# Designing a minibinder against an Arcobacteraceae monooxygenase

The target is an antibiotic biosynthesis monooxygenase from Arcobacteraceae, or possibly one domain of it: MHIVLRKFKVEKGFLKKLSEKFLNDSDIQKADGFIKMEFFSNEKKVDFDTGILKIYWESKDSFSKWKKSPDHVEGHKDNKGLPKEVVDITIESYEFVAERIKG

The starting design is a 90-residue minibinder: FIEEIEELYIFLVKNDIDSDDFEVIKHRYQRNILLDNFDEAMIQLRDIKRKIKELLKKDSNNEKARRALKLLKKFRKAVIEKYKELKAKQ

Backbone model:
């Protein structure tokens, strides 16, 4: 299982709108190998909010195929980047190793 | 120039060459937030250049890879110039 983390630093108050932008994307929801998408917030800081988009893929290959798909490529050509309220981003990918669940 | 950066991004996506790293650099360039991350950006762009050159070693007639290398050199220069501008304003 392949995990993509997109961390956002955004202007104060923008996280809700950003989360709606990602969670209303019907194209990724239909992609082969997409499992689920979660959005997390940390609004402790005065000057900005932090958000994390966590995307679960069955495999690195399924993620790669989606990135190469017409839906993603065409969306990138039509969108001129993230909203201006997104101050900074980082993007990391991980392979799932283990979990512990309540018994 | 924005369109050329997107053309380069799409090339990197299609060839599995560090497209997420490039997306971060592109965003930071567009938002003028390169002061604390310039050295990392230069290392990442160098690694991308090396990987594009590997494609040209496998097929010297790969016109898309040659175009991408040209765009990368242009973008790298723009990143350096923006860093200098930001540092001068500091």
């Amino acid at each position: 299982m392949h995990i993509v983390l997109r961390k956002f630093k955004v202007e104060k108050g923008f996280l809700k709108k950003l989360s709606e932008k990602f969670l209303n994307d019907s194209d990724i929801q239909k992609a082969d190998g997409f499992i689920k998408m979660e959005f997390f917030s940390n609004e402790k800081k005065v000057d900005f909010d932090t958000g994390i988009l966590k995307i679960y893929w069955e495999s690195k290959d399924s993620f790669s195929k989606w990135k190469k798909s017409p839906d993603h490529v065409e969306g990138h050509k039509d969108n001129k980047g993230l909203p201006k309220e997104v101050v900074d981003i980082t993007i990391e990918s991980y392979e799932f190793v283990a979990e512990r669940i309540k018994g | 120039f924005i369109e050329e950066i997107e053309e380069l991004y799409i090339f990197l996506v299609k060839n599995d060459i560090d497209s997420d790293d490039f997306e971060v650099i592109k965003h930071r360039y567009q938002r003028n937030i390169l002061l604390d991350n310039f050295d990392e950006a230069m290392i990442q762009l160098r690694d991308i250049k090396r990987k594009i050159k590997e494609l040209l070693k496998k097929d010297s007639n790969n016109e898309k890879a040659r175009r991408a290398l040209k765009l990368l050199k242009k973008f790298r220069k723009a990143v350096i110039e923006k860093y200098k501008e930001l540092k001068a304003k500091q």

The site has a helical part, which includes target Ser64, Lys67, Lys68, His72 and His76, and a strand part, which includes Arg6 and Val87 through Ile91. A loop from Leu82 to Val86 leads into that stretch of strand. The binder's first helix lies against the helical part, while its second reaches from target Lys67 along the strand to the loop.

All structures and outcomes here are computed, and no affinity has been measured. Each variant is compared with the parent sequence, meaning the best design up to that point. Mutations always refer to the binder.

## The first helix

What does V13Q do to the interface? Binder Val13, in the first helix, rests against target Lys67 and Lys68.

Prediction: The mutation is computed to be strongly unfavorable. Gln13 only grazes the two lysines and His72. Binder Arg31 gains contact with target Val87, but Asp16 loses its hydrogen bond to target Ser64, and Val24 and His27 each lose some packing on the strand. Valine probably suits the hydrocarbon stems of the lysines better than a longer, polar side chain does.

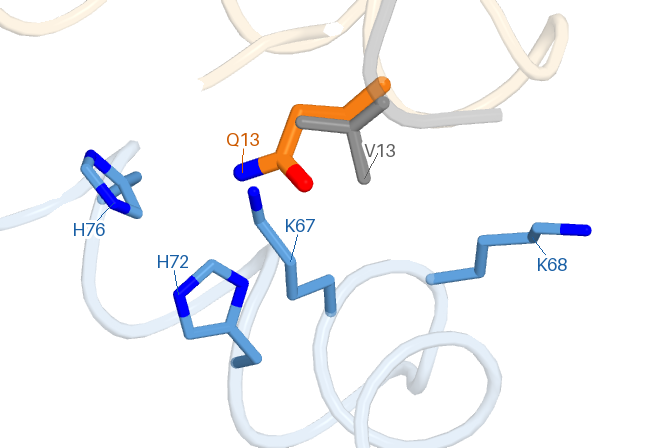
V13Q beside target Lys67, Lys68, His72 and His76, with the old side chain gray, the new one orange and target residues blue. Each close-up shows one of several predicted models, with close polar atoms joined by dashes; the text counts only contacts that most of the models share.

How does Y9S fare, one turn away? The ring of binder Tyr9 lies against target His72 and His76.

Prediction: The modelled interface deteriorates. Ser9 makes only a marginal contact with His76. Serine keeps a hydroxyl group, but it likely lacks the reach and broad surface needed to cover the histidines.

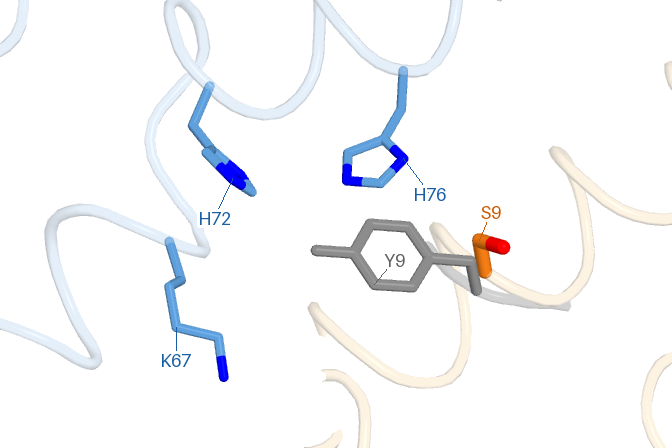
Y9S with target Lys67, His72 and His76.

## The second helix and the following loop

What happens with S19I? Binder Ser19, near the start of the second helix, forms a hydrogen bond with target Lys67.

Prediction: This change is predicted to weaken binding greatly. Ile19 packs against Lys67 but cannot hydrogen-bond through its side chain. Binder Asp20 gains a hydrogen bond to target Ser93, while Ile10 loses contact with target Val73. The lysine's charged tip seems to prefer a small polar partner here.

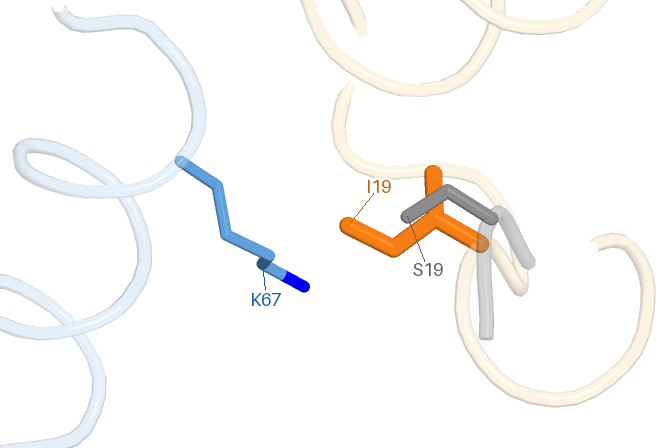
S19I with target Lys67.

Does K26L make a difference? Binder Lys26, farther along the second helix, only brushes target His76.

Prediction: The mutation is predicted to be tolerated, with no clear gain, so the parent sequence stays. Leu26 has no consistent contact with the target, suggesting that this position contributes little to the interface.

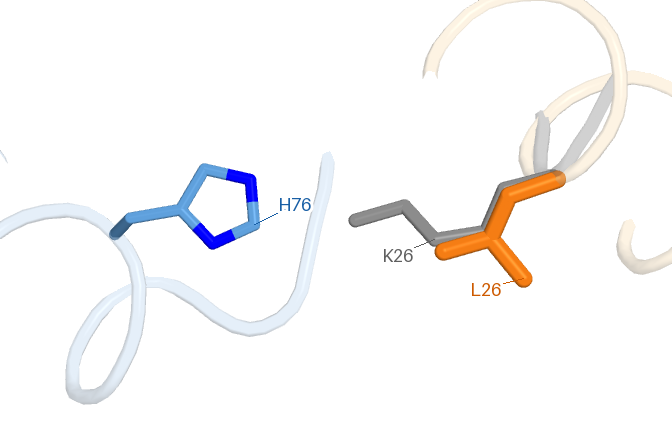
K26L with target His76.

What follows from D20I? Binder Asp20, in the second helix, forms a salt bridge with target Lys67 and packs against Ile91.

Prediction: The exchange is computed to be unfavorable. Ile20 packs on target Phe63 and Ile91, but the salt bridge is gone, and binder Val24 loses contact with target Ile89. The added hydrophobic contact apparently does not make up for the charge pair.

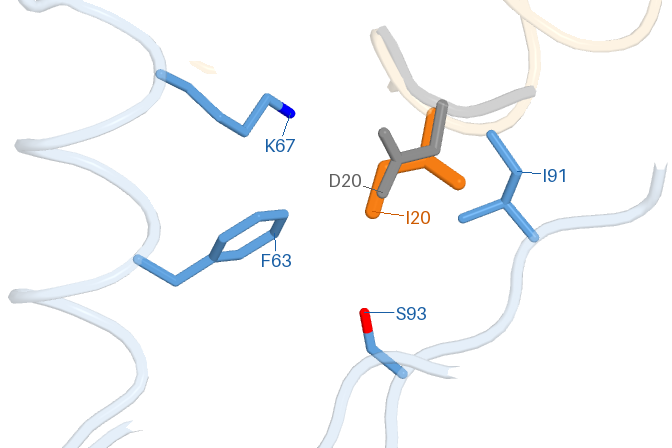
D20I with target Phe63, Lys67, Ile91 and Ser93.

How does the design respond to I33N? Binder Ile33 sits in the loop after the second helix, against target Asp88.

Prediction: I33N is predicted to be advantageous, and this variant becomes the parent sequence. Asn33 forms a hydrogen bond with Asp88, although binder Arg31 no longer packs on target Lys84. An amide can donate a hydrogen bond to a carboxylate, which plausibly makes it a better neighbor than a hydrocarbon.

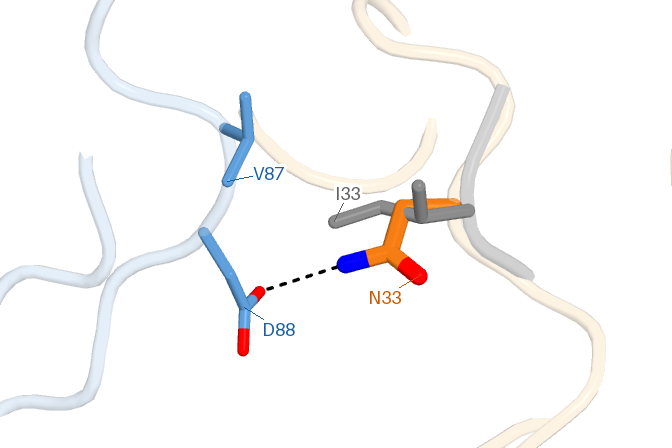
I33N with target Val87 and Asp88.

## Around target Lys67 and His76

What does S19I do with Asn33 in place? Binder Ser19 still hydrogen-bonds to target Lys67 in the new parent sequence.

Prediction: Once again, the modelled interface deteriorates sharply. Ile19 hardly reaches Lys67. Binder Glu23 gains a salt bridge to that lysine, but Asp16 loses its bonds to target Ser64 and Lys68. The surrounding changes differ between the two backgrounds, so the shared loss of the serine hydrogen bond is a likely cause, perhaps along with the added bulk.

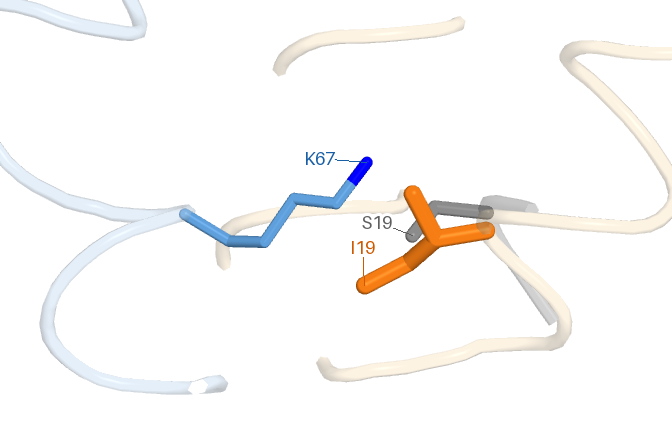
S19I in the Asn33 background, with target Lys67.

What is the effect of Y9K? Here a long, flexible, positive side chain replaces the binder ring that covers target His72 and His76.

Prediction: The variant is predicted to weaken binding. Lys9 makes only glancing contact with His76. Binder Glu6 also loses its hydrogen bond to that histidine, and Ile10 loses its packing on target Val73 and Lys77. Together with Y9S, this suggests that the flat ring matters more than length alone.

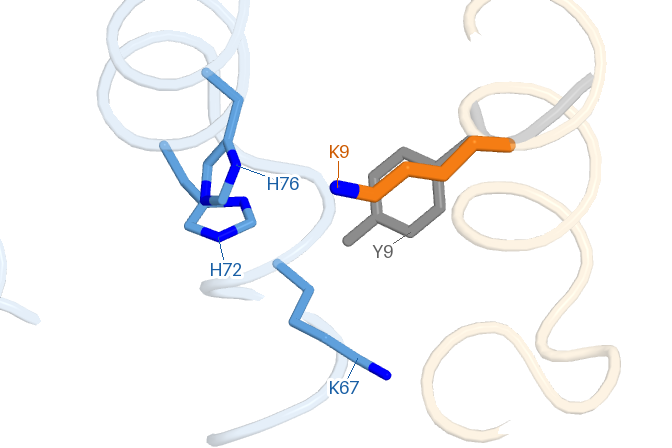
Y9K with target Lys67, His72 and His76.

How does E6D compare? Binder Glu6, in the first helix, hydrogen-bonds to target His76; aspartate has the same charge on a shorter side chain.

Prediction: The result is computed to be essentially neutral, and Glu6 is retained. Asp6 merely skims target His76 and Asn79, while binder Arg31 regains its packing on target Lys84. The hydrogen bond from position 6 appears dispensable, at least when the acid remains.

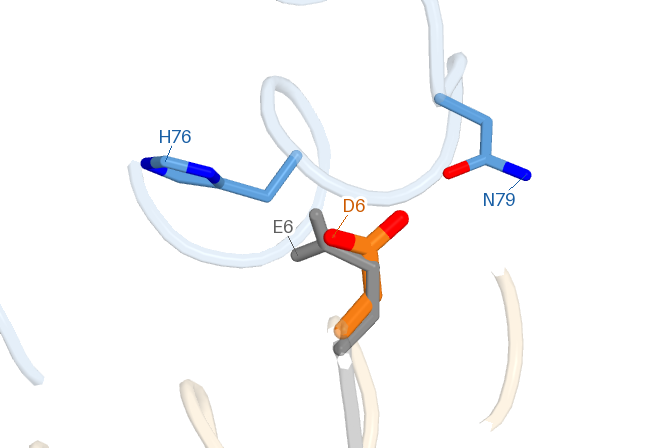
E6D with target His76 and Asn79.

What comes of D20V? A small, branched hydrocarbon replaces the binder aspartate that pairs with target Lys67 and touches Ile91.

Prediction: The mutation is predicted to be severely damaging. Val20 keeps the Ile91 contact but has neither the salt bridge nor the Phe63 contact seen with isoleucine. Both replacements point to the value of the negative charge. Reaching Phe63 may have softened the loss for isoleucine, though that variant had a different parent sequence.

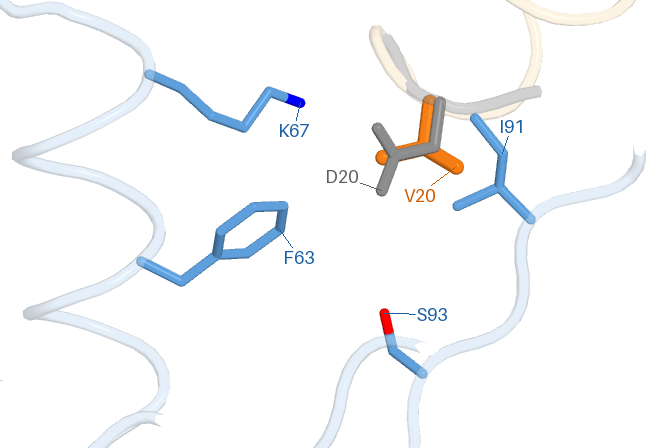
D20V with target Phe63, Lys67, Ile91 and Ser93.

## The target strand and the binder's amino terminus

What does V24D change? Binder Val24, in the second helix, nestles against target Ile89, Thr90 and Ile91.

Prediction: The modelled interface deteriorates substantially. Asp24 packs on Thr90 and Ile91 and hydrogen-bonds to the Ile91 backbone, but loses Ile89. Binder Arg28 adds hydrogen bonds to target Thr90 and the Ile89 backbone. These new bonds probably cannot repay the cost of drawing a charge out of water into a largely nonpolar patch.

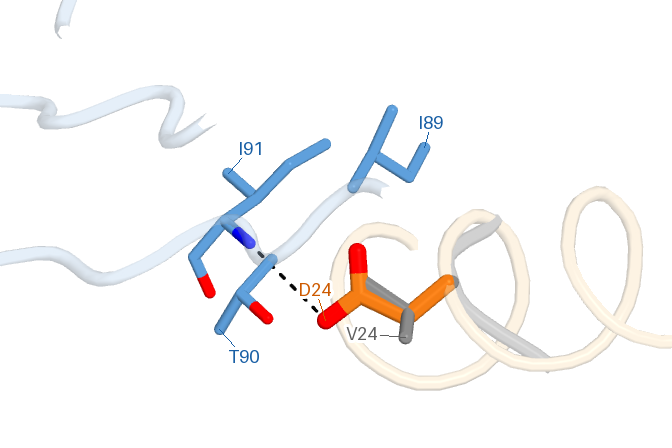
V24D with target Ile89, Thr90 and Ile91.

What about I2E? Binder Ile2, at the start of the first helix, has only a faint contact with target Asn79.

Prediction: The change is predicted to be tolerated without benefit and is not kept. Glu2 forms no lasting contact with the target, so its charge probably stays exposed to water.

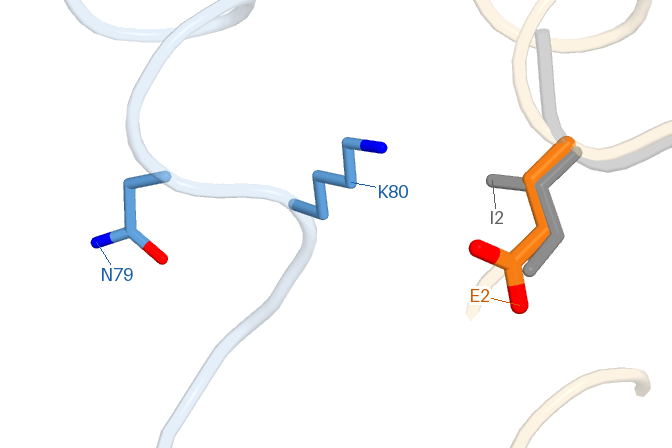
I2E with target Asn79 and Lys80.

How does V24L fare? Leucine is nonpolar like the binder valine that meets target Ile89, Thr90 and Ile91, but it is longer and branches farther from the backbone.

Prediction: V24L is computed to be highly unfavorable. No reliable bound arrangement emerges, so contacts cannot explain the result. One possibility is that leucine is too large for the space between helix and strand.

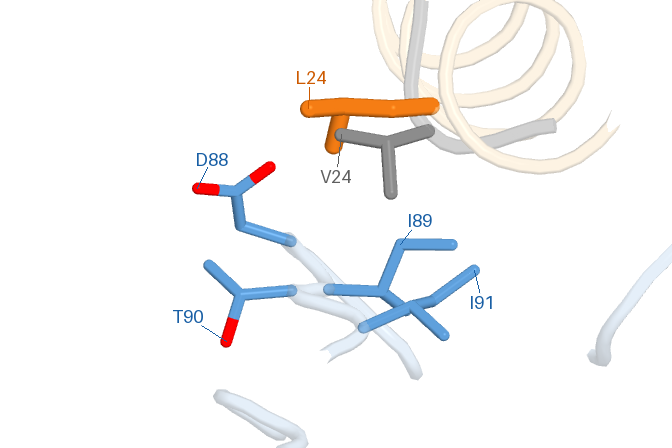
V24L with target Asp88, Ile89, Thr90 and Ile91.

Does I2V alter the picture? It removes a carbon from the binder side chain that lightly touches target Asn79.

Prediction: The modelled interface is about as good as before, and the parent sequence is unchanged. Val2, like Glu2, finds no stable target partner. Both results fit a position at the fringe of the site.

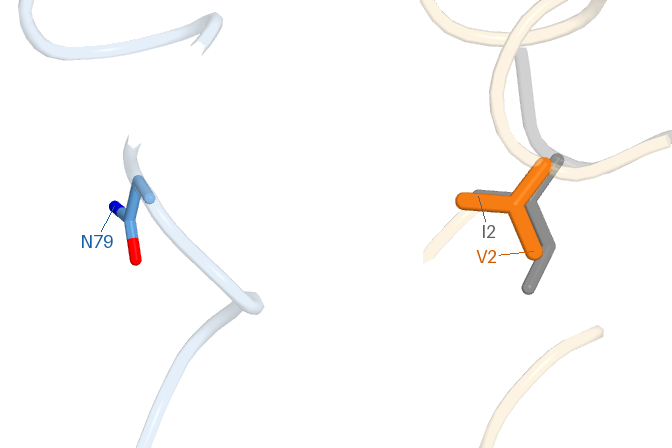
I2V with target Asn79.

What happens with V24I? Isoleucine keeps the branching of binder Val24 and adds a carbon where it meets target Ile89, Thr90 and Ile91.

Prediction: This mutation is predicted to weaken binding, though less than V24D or V24L. Ile24 keeps Thr90 and Ile91 but loses Ile89. Hydrogen bonds also disappear between binder Asp16 and target Ser64, and between binder Arg31 and the target Val86 backbone. Losses so far apart suggest that even a little extra bulk shifts how the binder sits.

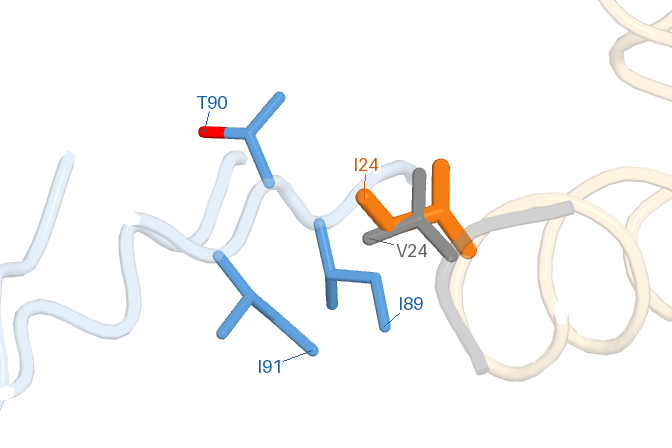
V24I with target Ile89, Thr90 and Ile91.

## The two ends of the site

What does the charge reversal D16K do? Binder Asp16, in the loop between the first two helices, hydrogen-bonds to target Ser64 and forms a salt bridge with Lys68.

Prediction: The reversal is predicted to be damaging. Lys16 packs against Lys68, but both polar interactions are lost and the positive charges lie close together. Repulsion in place of attraction is the likely reason.

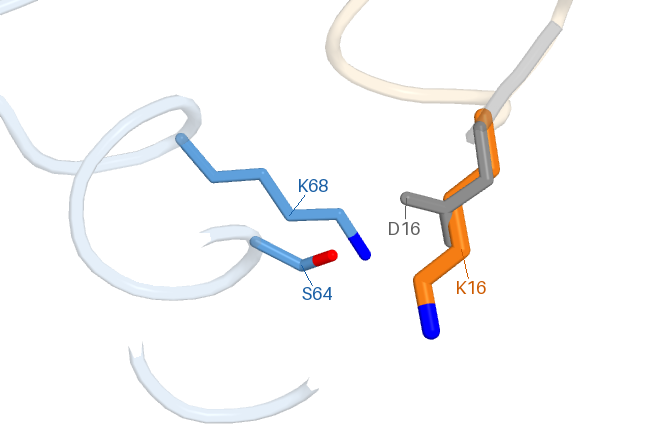
D16K with target Ser64 and Lys68.

How does the interface respond to H27F? Binder His27, in the second helix, packs against target Leu82, Val86, Val87, Asp88 and Ile89, and hydrogen-bonds to the Val86 backbone.

Prediction: H27F is predicted to strengthen binding and is carried forward. Phe27 contacts the same residues without the hydrogen bond. Binder Arg28 gains a hydrogen bond to the target Ile89 backbone, while Ile10 loses contact with target Lys77. A larger, less polar ring probably suits this mostly hydrophobic surface well enough to outweigh the lost bond.

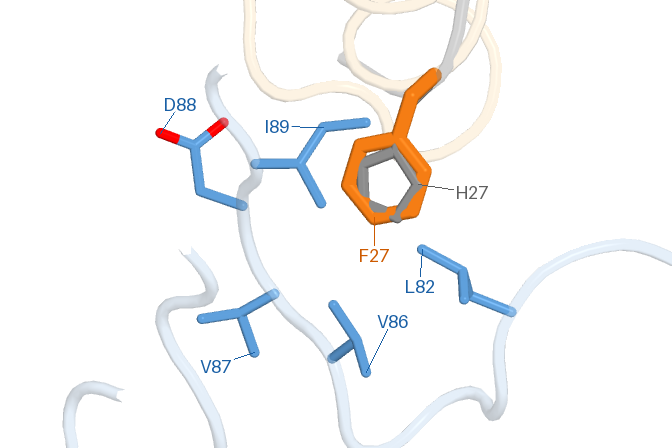
H27F with target Leu82, Val86, Val87, Asp88 and Ile89.

## What this target wants from a binder

The best design overall is I33N/H27F: FIEEIEELYIFLVKNDIDSDDFEVIKFRYQRNNLLDNFDEAMIQLRDIKRKIKELLKKDSNNEKARRALKLLKKFRKAVIEKYKELKAKQ

Its interface is modelled with confidence and is computed to be far more favorable than that of the starting design.

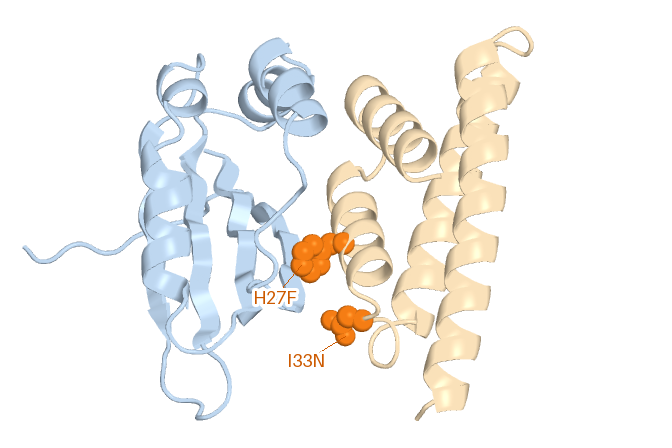
The final complex, with the target pale blue, the binder pale orange and the side chains changed from the start shown as orange spheres.

The predictions favor nonpolar contacts of well-matched shape. Binder Tyr9 covers target His72 and His76, Val13 rests on the stems of Lys67 and Lys68, and Phe27 lies where the target loop joins the strand. Position 24 appears especially demanding, preferring valine against target Ile89 through Ile91 to either a charge or a larger hydrocarbon.

Around these contacts, the predictions favor complementary polar groups: binder Asp16 for target Ser64 and Lys68, Ser19 and Asp20 for Lys67, and Asn33 for Asp88. Binder Glu23 and Arg28 also form salt bridges with target Arg6 and Asp88, and Arg31 hydrogen-bonds to the target loop's backbone, though these positions were not varied. Positions 2, 6 and 26 accept the changes tried without gain.

The changes to avoid, according to the predictions, are removing the ring at binder position 9, placing a long polar side chain at 13, putting a positive charge at 16, using branched hydrocarbons at 19 or 20, and adding bulk or charge at 24.